The target is an SDR family NAD(P)-dependent oxidoreductase from Flavobacteriaceae, or possibly one domain of it: MNKKAIVFGATSGIGRELARLLVNDGFTVVITGRRLERLHELRSESTEKYIVRQHDITDTEDSDKLFTELPEITDSIDLIIHNSGIGESNYDLEWEKDEPTLHTNVLGAAKIYQLSYNYFKKQGYGHLVGISSVASIRGNRNVPAYHASKAFQSSYLESLWMKAARTKKAQITVTNIMPGYVDTDIITGPTFWMAPLDKATVQIYKAIKAKKRKAYVTKRWLLVALTLKIIPAKLLMRYL

The starting design is a 76-residue minibinder: SERIRILEEKILILLKIQFSILRTIGEIDDAVYKSDDDEFNRKGLKLIDFLMDISENVVDALADLVKEYKEEKAKQ

Co-folded model of the target and the binder:
Amino acid sequence: MNKKAIVFGATSGIGRELARLLVNDGFTVVITGRRLERLHELRSESTEKYIVRQHDITDTEDSDKLFTELPEITDSIDLIIHNSGIGESNYDLEWEKDEPTLHTNVLGAAKIYQLSYNYFKKQGYGHLVGISSVASIRGNRNVPAYHASKAFQSSYLESLWMKAARTKKAQITVTNIMPGYVDTDIITGPTFWMAPLDKATVQIYKAIKAKKRKAYVTKRWLLVALTLKIIPAKLLMRYL
Amino acid sequence: SERIRILEEKILILLKIQFSILRTIGEIDDAVYKSDDDEFNRKGLKLIDFLMDISENVVDALADLVKEYKEEKAKQ
């Protein structure tokens, strides 16, 4: 049975590996991203299973157009994965370092979440997956916009999960994937607990197939999350 | 208050211990990932499960201390 998916942010990291796993599991996958060359490189691995659609998530008018075009591209979509995101350290609180993060991770993400949900509501079924982060749990003095933007994504996905429970005419699944550190091109500098990309991606795909509401990747990040949630901010600041 | 200060110190000590345990779990997991030895990997995963159980107990202890800390703060 031929299943269909869209991966937003498919040109590198988790998104690219998820697209590969989906194709290996029999999906036809619409791959999106800003860099057309990277999309074609991925498509070349299985030209019959990948459909390229260049897309900048910050272009909300093109996001509207993409979803209007979907019936011409495919008769149905079973799964939408949103993996687009950026982040930059901002020690001196310079607006130009935070604005791109807010535009991409907040405005762009919210638009895709909303369009995806409404698409599935019309279709009568579907599975929306958002890749957020353990960064959503607490602020970070060095990366405030990134942490805030991931908290926004997690909260928005929870809101859609609640809305899906009340949408009787459609079977919509909403999954929030919360990775910790994963070995990708984006990670620079020292980290502990950096998961190998292939291990992390397999765990994400298993959580998607199980239709989980929320999953920490890897599973040990659940313990980090629980610890961070219970410590008062004043004491956490003194520790860090 | 002296009692609040003692509670803060206890919470900070347990937090340090918790992250030391979690770091140790990560190092074992990395060693298991890099190994092709089935018996080594089986033992490593068993140790991870045990340490995760201890880590969960530390979370419970932290939660209890934080509750007590908040109650003491509310008296002021």
């Amino acid at each position: 049975m031929n299943k269909k998916a869209i991966v937003f942010g498919a040109t590198s990291g988790i998104g690219r590996e998820l697209a590969r796993l989906l194709v290996n599991d029999g999906f036809t996958v619409v791959i999106t991203g800003r860099r057309l060359e990277r999309l074609h490189e991925l498509r070349s691995e299985s030209t019959e299973k990948y459909i390229v659609r260049q897309h900048d998530i910050t272009d909300t008018e093109d996001s509207d157009k993409l979803f209007t075009e979907l019936p011409e591209i495919t008769d149905s979509i079973d799964l939408i994965i949103h993996n687009s995101g950026i982040g930059e350290s901002n020690y001196d609180l310079e607006w130009e370092k935070d604005e791109p993060t807010l535009h991409t991770n907040v405005l762009g993400a919210a638009k895709i979440y909303q369009l995806s949900y409404n698409y599935f509501k019309k279709q009568g079924y579907g599975h929306l997956v958002g890749i957020s982060s353990v960064a959503s749990i607490r602020g970070n003095r060095n990366v405030p916009a990134y942490h805030a933007s991931k908290a926004f994504q997690s909260s928005y996905l929870e809101s859609l999960w609640m809305k899906a429970a009340r949408t009787k005419k459609a079977q919509i699944t909403v999954t929030n994937i919360m990775p910790g550190y994963v070995d990708t091109d984006i990670i620079t500098g020292p980290t502990f607990w950096m998961a190998p990309l292939d291990k992390a991606t397999v765990q994400i795909y298993k959580a998607i197939k199980a239709k989980k509401r929320k999953a920490y990747v890897t599973k040990r990040w659940l313990l980090v999350a629980l610890t961070l949630k219970i410590i008062p901010a004043k004491l956490l600041m003194r520790y860090l | 208050s002296e009692r609040i200060r003692i509670l803060e110190e206890k919470i900070l000590i347990l937090l340090k211990i918790q992250f030391s345990i979690l770091r140790t779990i990560g190092e074992i997991d990395d060693a298991v990932y890099k190994s092709d030895d089935d018996e080594f990997n089986r033992k490593g995963l068993k140790l991870i499960d045990f340490l995760m159980d201890i880590s969960e107990n530390v979370v419970d202890a932290l939660a209890d201390l934080v509750k007590e800390y908040k109650e003491e703060k509310a008296k002021q």

The site on the target is a largely hydrophobic helical stretch from Arg220 to Tyr239, together with the loop residues Phe192 and Trp193. Two binder helices lie against it. Residues numbered up to 76 below are the binder's, and higher numbers are the target's. No binding measurements enter this account; every structure and effect is predicted. Each variant is built on the best design so far, the incumbent, and compared with it.

The swap E8Y replaces a first-helix glutamate that rests on the target's Leu235 and forms a salt bridge with Arg238. Predicted binding falls far below that of the incumbent. No reliable complex emerges, so the cause is uncertain, though the lost charge or the bulky ring could contribute.

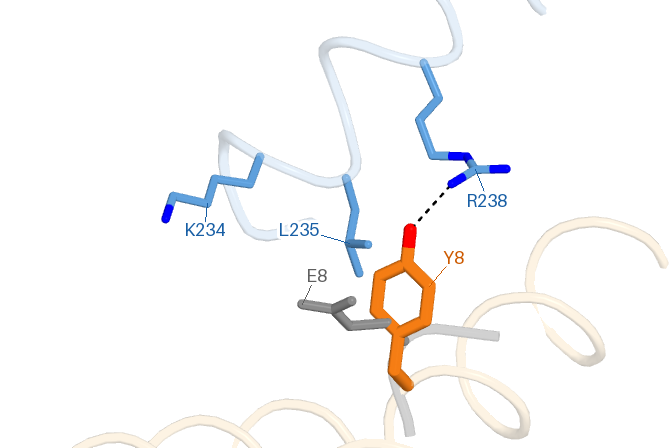
E8Y beside Lys234, Leu235 and Arg238, with the old side chain gray, the new one orange and target residues blue. Here and below, any dashes link polar atoms that lie close in one sampled model; only those that persist from model to model count as bonds in the text.

R23L changes an arginine that only grazes Phe192 and Trp193. Modelled with the target, this variant appears to be a weaker binder. The leucine does settle against Phe192, so the contacts do not explain the decline.

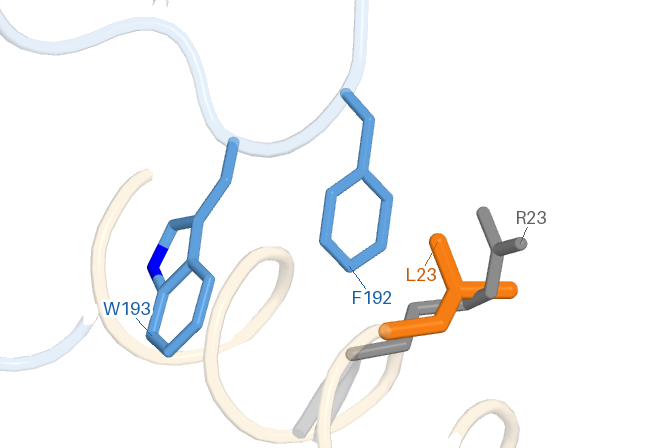
R23L with the target's Phe192 and Trp193.

I11V shortens a side chain lying against Leu235. The swap leaves predicted binding about the same and is not kept. Valine still reaches Leu235, suggesting that the extra carbon is dispensable.

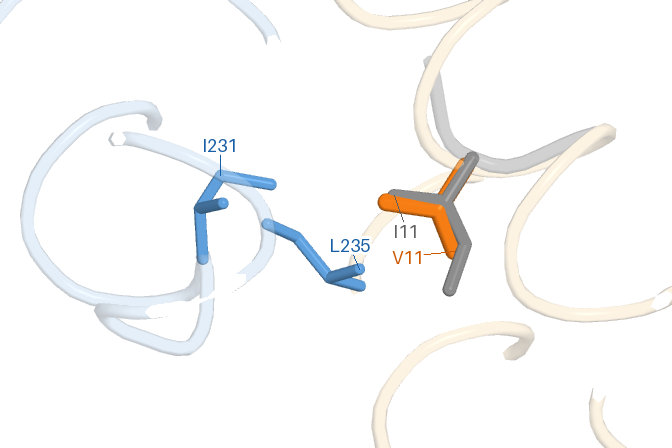
I11V with the target's Ile231 and Leu235.

L12K, L22F and Y69F come together. Leu12 touches Leu235, Leu22 lies against Trp193, Leu223 and Val224, and Tyr69 covers Pro232 and Leu235. On this prediction, the three would make binding much weaker. The model finds no dependable placement. A lysine near the target's Arg238 might be repelled, but no swap can be singled out.

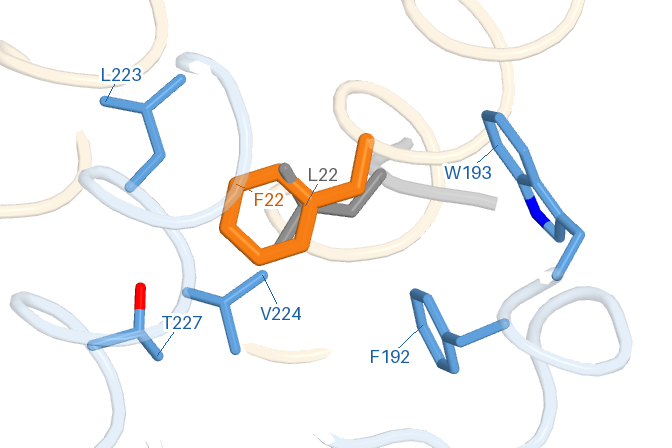
L22F with the target's Phe192, Trp193, Leu223, Val224 and Thr227.

L22F alone enlarges the leucine that meets Trp193, Leu223 and Val224. Binding is assessed as stronger, and this variant becomes the incumbent. Phe22 keeps those partners and adds Phe192 and a backbone hydrogen bond with Trp193, while the binder's Ile25 gains Trp193 and Arg220. The ring probably fills the space between the target's aromatic loop and its helix more fully. The preceding loss therefore seems to have involved L12K, Y69F or both.

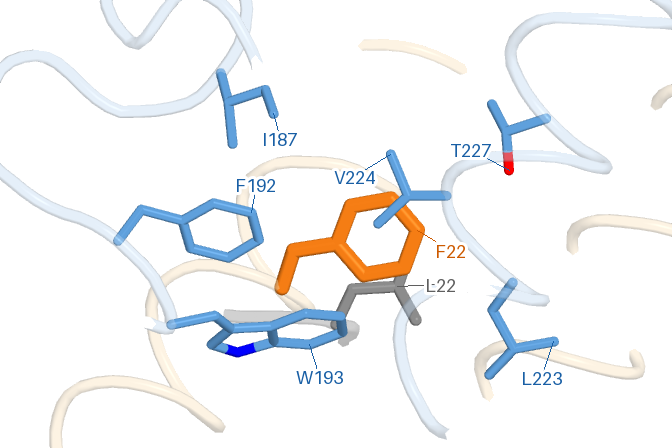
L22F amid the target's Phe192, Trp193, Leu223 and Val224.

L15M and M52Q alter a leucine touching Ile231 and Tyr239 and a second-helix methionine touching Arg220 and Leu223. The binder bearing both is expected to hold the target less well. Met15 adds Leu235 and Leu236, and Gln52 keeps the old partners, but the binder's Leu62 loses Ile231. Repacking around Ile231 may be the cost.

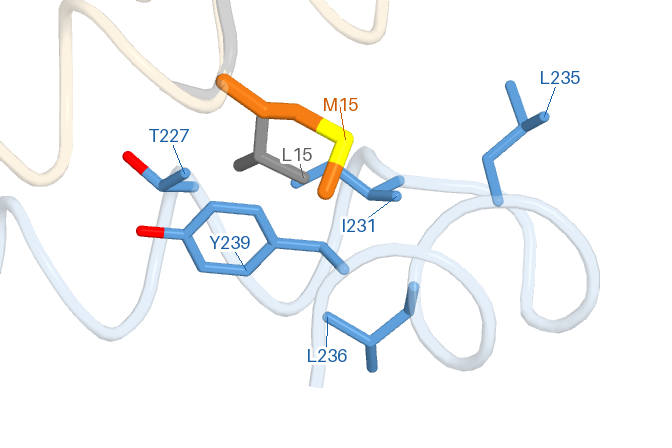
L15M with the target's Ile231, Leu235, Leu236 and Tyr239.

The next variant combines L12D, Y33H and V59I. Leu12 rests on Leu235 and Tyr33 on Pro196, while Val59 only skims Leu223, Leu226, Thr227 and Ile230. Predicted binding resembles that of the incumbent, which stays. Asp12 pairs with Arg238, which Glu8 releases, and hydrogen-bonds to Tyr239. Ile59 lies against Leu223 and Leu226, but His33 hardly reaches Pro196. Gains and losses may cancel.

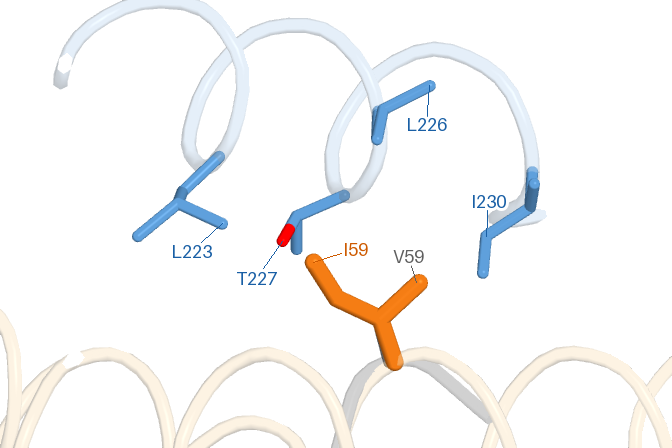
V59I with the target's Leu223, Leu226, Thr227 and Ile230.

Q18K, Y33K and E56R introduce positive charges where Gln18 hydrogen-bonds to Thr227, Tyr33 touches Pro196 and Glu56 touches Leu223. In the model this variant is a far weaker binder, with no trustworthy position on the target. Lysine may be a poor substitute for an amide in a hydrophobic setting, and the target's Arg220 could oppose added positive charge, but these effects cannot be separated.

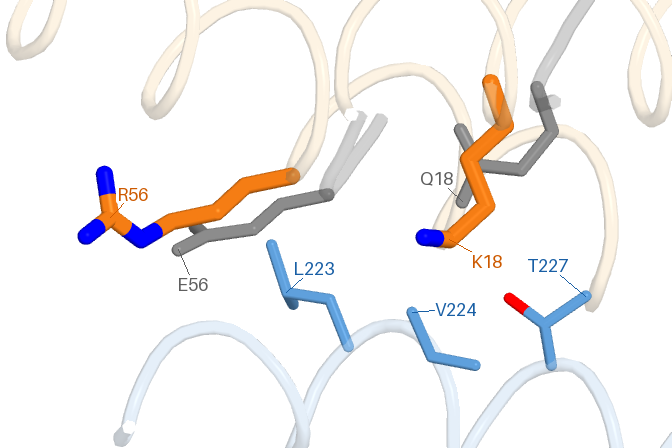
Q18K and E56R with the target's Leu223, Val224 and Thr227.

F22M removes the ring lodged among Phe192, Trp193, Leu223 and Val224, and K70A trims a lysine that just brushes Pro232. Together they greatly weaken predicted binding and leave no convincing complex. Since Lys70 touches so little, the missing ring is the likelier cause, though it is not isolated here.

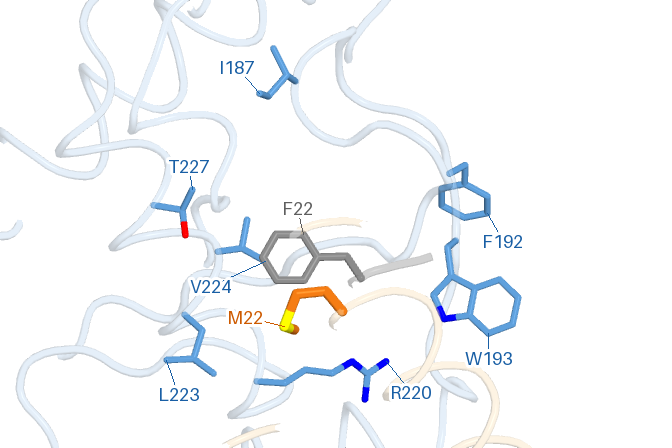
F22M with the target's Phe192, Trp193, Leu223 and Val224.

E56G deletes a side chain that leans on Leu223. On this prediction, binding would be little different, so the incumbent stands. Glycine scarcely meets Leu223, implying that the glutamate's contact is worth little.

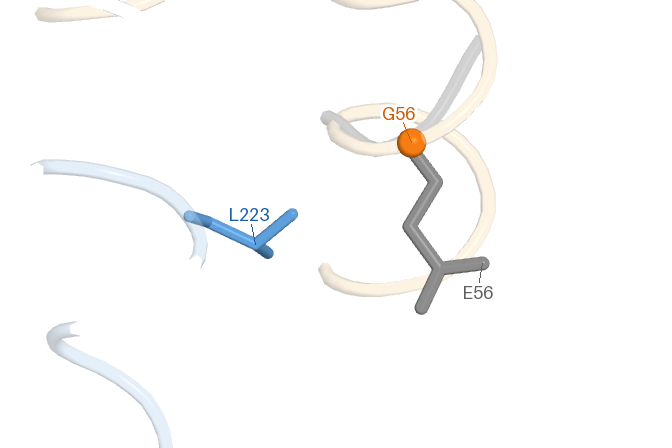
E56G with the target's Leu223.

D29Q neutralizes an aspartate that forms a salt bridge with Arg220 in the incumbent. Computed binding is on par, and the swap is not adopted. Gln29 hydrogen-bonds to the same arginine, so a neutral polar partner apparently suffices.

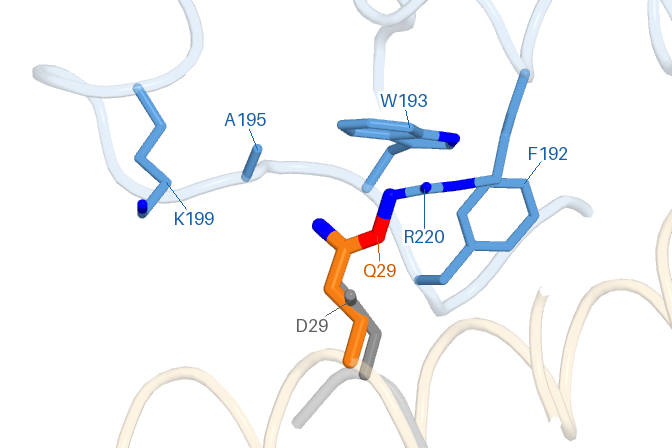
D29Q near the target's Trp193, Lys199 and Arg220.

S55W enlarges a serine at the fringe of Leu223, while V66A shrinks a valine seated on Pro232. The binder bearing them is predicted to hold far less well, and its placement is unresolved. Tryptophan may crowd the interface, alanine may leave a gap, or both.

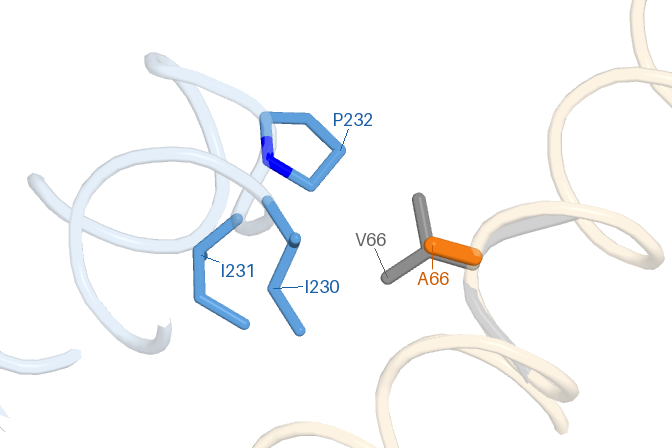
V66A, laid onto the earlier design's pose, with the target's Ile230, Ile231 and Pro232.

L12H, R23K and L62M change a leucine on Leu235, an arginine grazing Phe192 and a leucine on Ile231. Predicted binding trails that of the incumbent. His12 gains hydrogen bonds to Arg238 and Tyr239, but Glu8 loses its salt bridge, Lys23 makes no lasting contact, and Met62 shifts to Thr227 and Ile230. The new bonds evidently do not compensate, and the responsible swap is unclear.

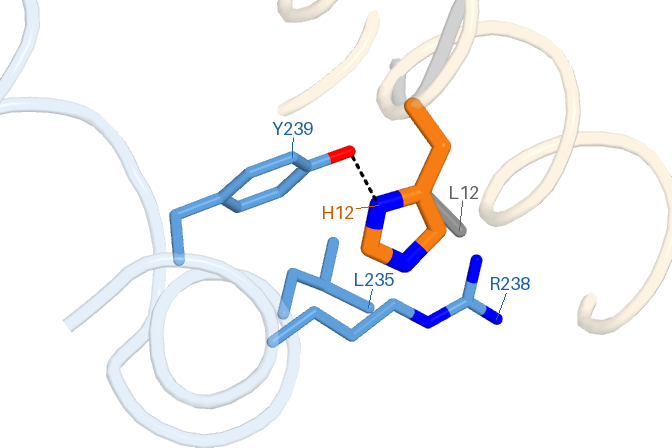
L12H with the target's Leu235, Arg238 and Tyr239.

I25R replaces an isoleucine lying against Trp193 and Arg220, and A63V enlarges an alanine just within reach of Ile230. The modelled variant is a much weaker binder, without a credible bound arrangement. Placing arginine beside Arg220 is a plausible cause, although valine, a poorer helix former than alanine, could contribute.

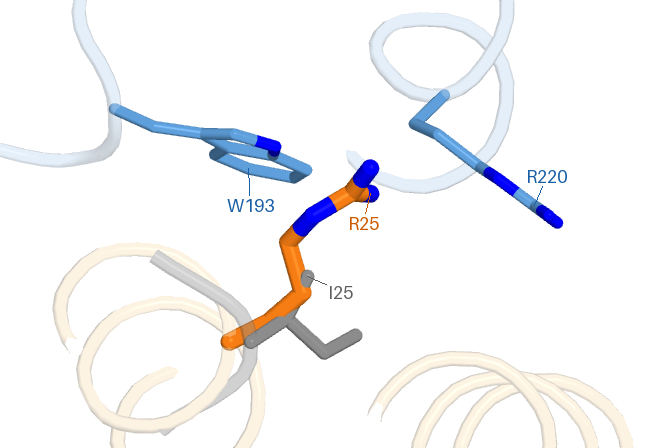
I25R with the target's Trp193 and Arg220.

E8D, F22Y and E56Q are each chemically modest. Glu8 meets Leu235 and Arg238, Phe22 sits between the aromatic loop and the helix, and Glu56 touches Leu223. The swaps sharply weaken predicted binding, and no reliable complex forms in the model. Since position 56 tolerates glycine, suspicion falls on the shortened Asp8 or on a tyrosine hydroxyl in a hydrophobic space.

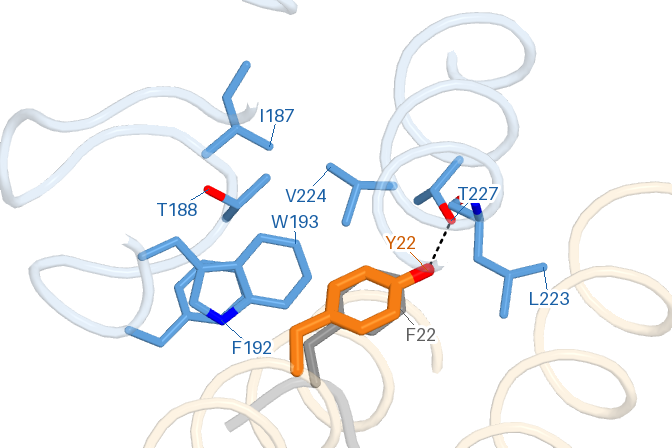
F22Y with the target's Phe192, Trp193, Leu223 and Val224.

L15M and V59I return, now with K16D. Leu15 touches Ile231 and Tyr239, Lys16 lies against Tyr239, and Val59 skims the surface around Leu223. On this prediction, the set would make binding stronger, and all three enter the incumbent. Met15 adds Thr227, Asp16 hydrogen-bonds to Tyr239, and Ile59 meets Leu223 and Leu226. Fuller packing and an acid near the target's basic end may both help, but credit cannot be divided. The Glu8 salt bridge disappears, so it seems not to be essential.

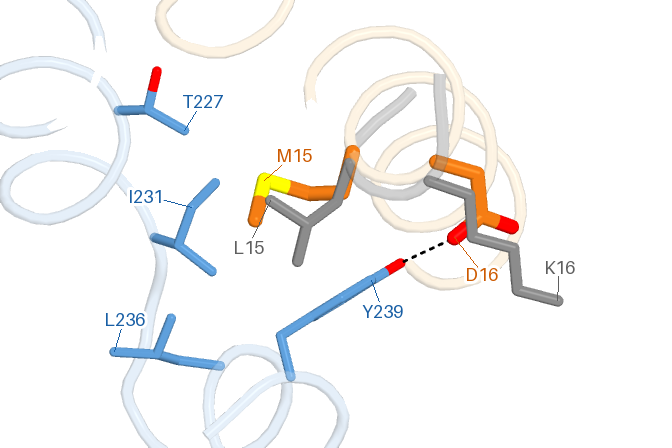
L15M and K16D with the target's Thr227, Ile231, Leu236 and Tyr239.

Y33N and M52Q replace the tyrosine on Pro196 and the methionine on Arg220 and Leu223. Binding is assessed as stronger, and both are carried forward. Asn33 has no steady partner, while Gln52 hydrogen-bonds to Arg220 and keeps Leu223, which the binder's Ser55 now also contacts. Glutamine may suit this border between charged and hydrophobic surfaces. Yet L15M and M52Q together fared worse earlier, so any benefit appears to depend on the accompanying swaps.

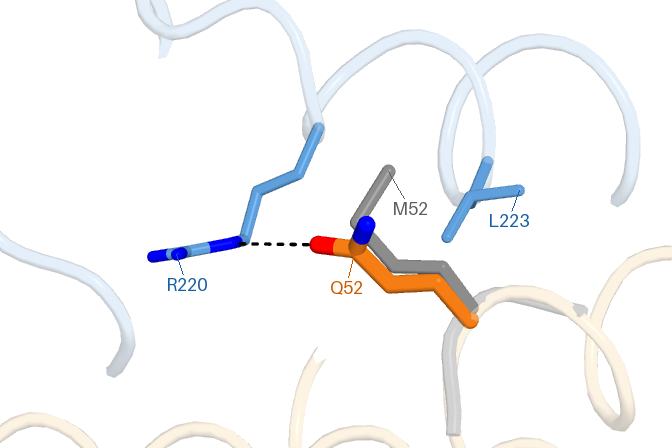
M52Q with the target's Arg220 and Leu223.

E8I and V66N alter a glutamate on Leu235 and a valine on Ile230 and Pro232. The binder bearing them is expected to hold far less well than the incumbent. Ile8 hardly reaches Leu235. Asn66 keeps Pro232 and hydrogen-bonds to the backbone of Ile230, while Leu12 and Ser55 lose packing contacts. A polar amide may be poor compensation for hydrophobic cover, but either swap could be responsible.

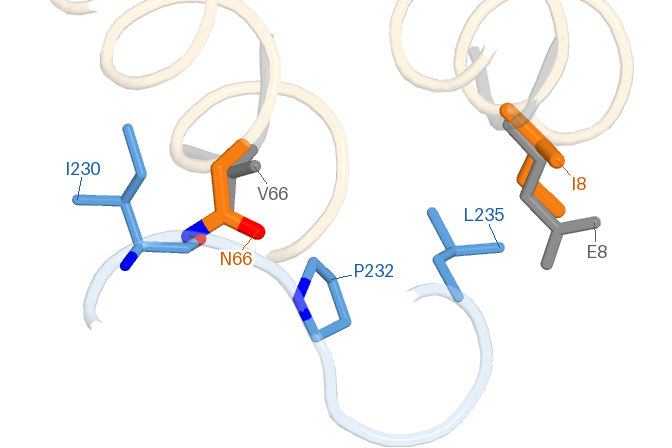
V66N and E8I with the target's Ile230, Pro232 and Leu235.

The best design carries L15M, K16D, L22F, Y33N, M52Q and V59I, and is predicted to bind far better than the start: SERIRILEEKILILMDIQFSIFRTIGEIDDAVNKSDDDEFNRKGLKLIDFLQDISENVIDALADLVKEYKEEKAKQ

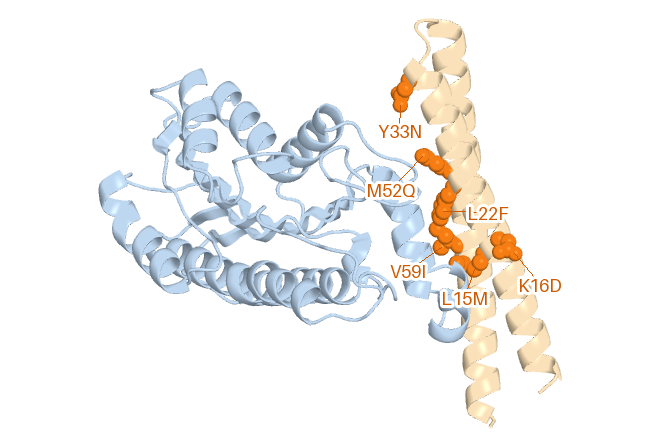
The final complex, with the target pale blue, the binder pale orange and side chains that differ from the start as orange spheres.

The predictions favor a hydrophobic interface with polar partners at its edges. The clearest preference is phenylalanine at binder position 22, among the target's Phe192, Trp193, Leu223 and Val224. The favored design extends this packing with Ile25 on Trp193, Met15 on Ile231 and Tyr239, Ile59 on Leu223 and Leu226, and Val66 on Ile230 and Pro232. Ile11 and Leu12 cover Leu235, and Phe19 rests on Tyr239. Its polar contacts join Gln18 to Thr227, Asp16 to Tyr239, and Asp29 and Gln52 to Arg220. Position 11 tolerates valine, 29 glutamine and 56 glycine, and position 33 need not touch the target.

The predictions argue against tyrosine at 8 and leucine at 23, and every variant altering Glu8 or Arg23 loses ground. More tentatively, because the evidence comes from combined swaps, they disfavor new positive charges at 12, 18 or 25, methionine or tyrosine at 22, tryptophan at 55, and a smaller or polar side chain at 66.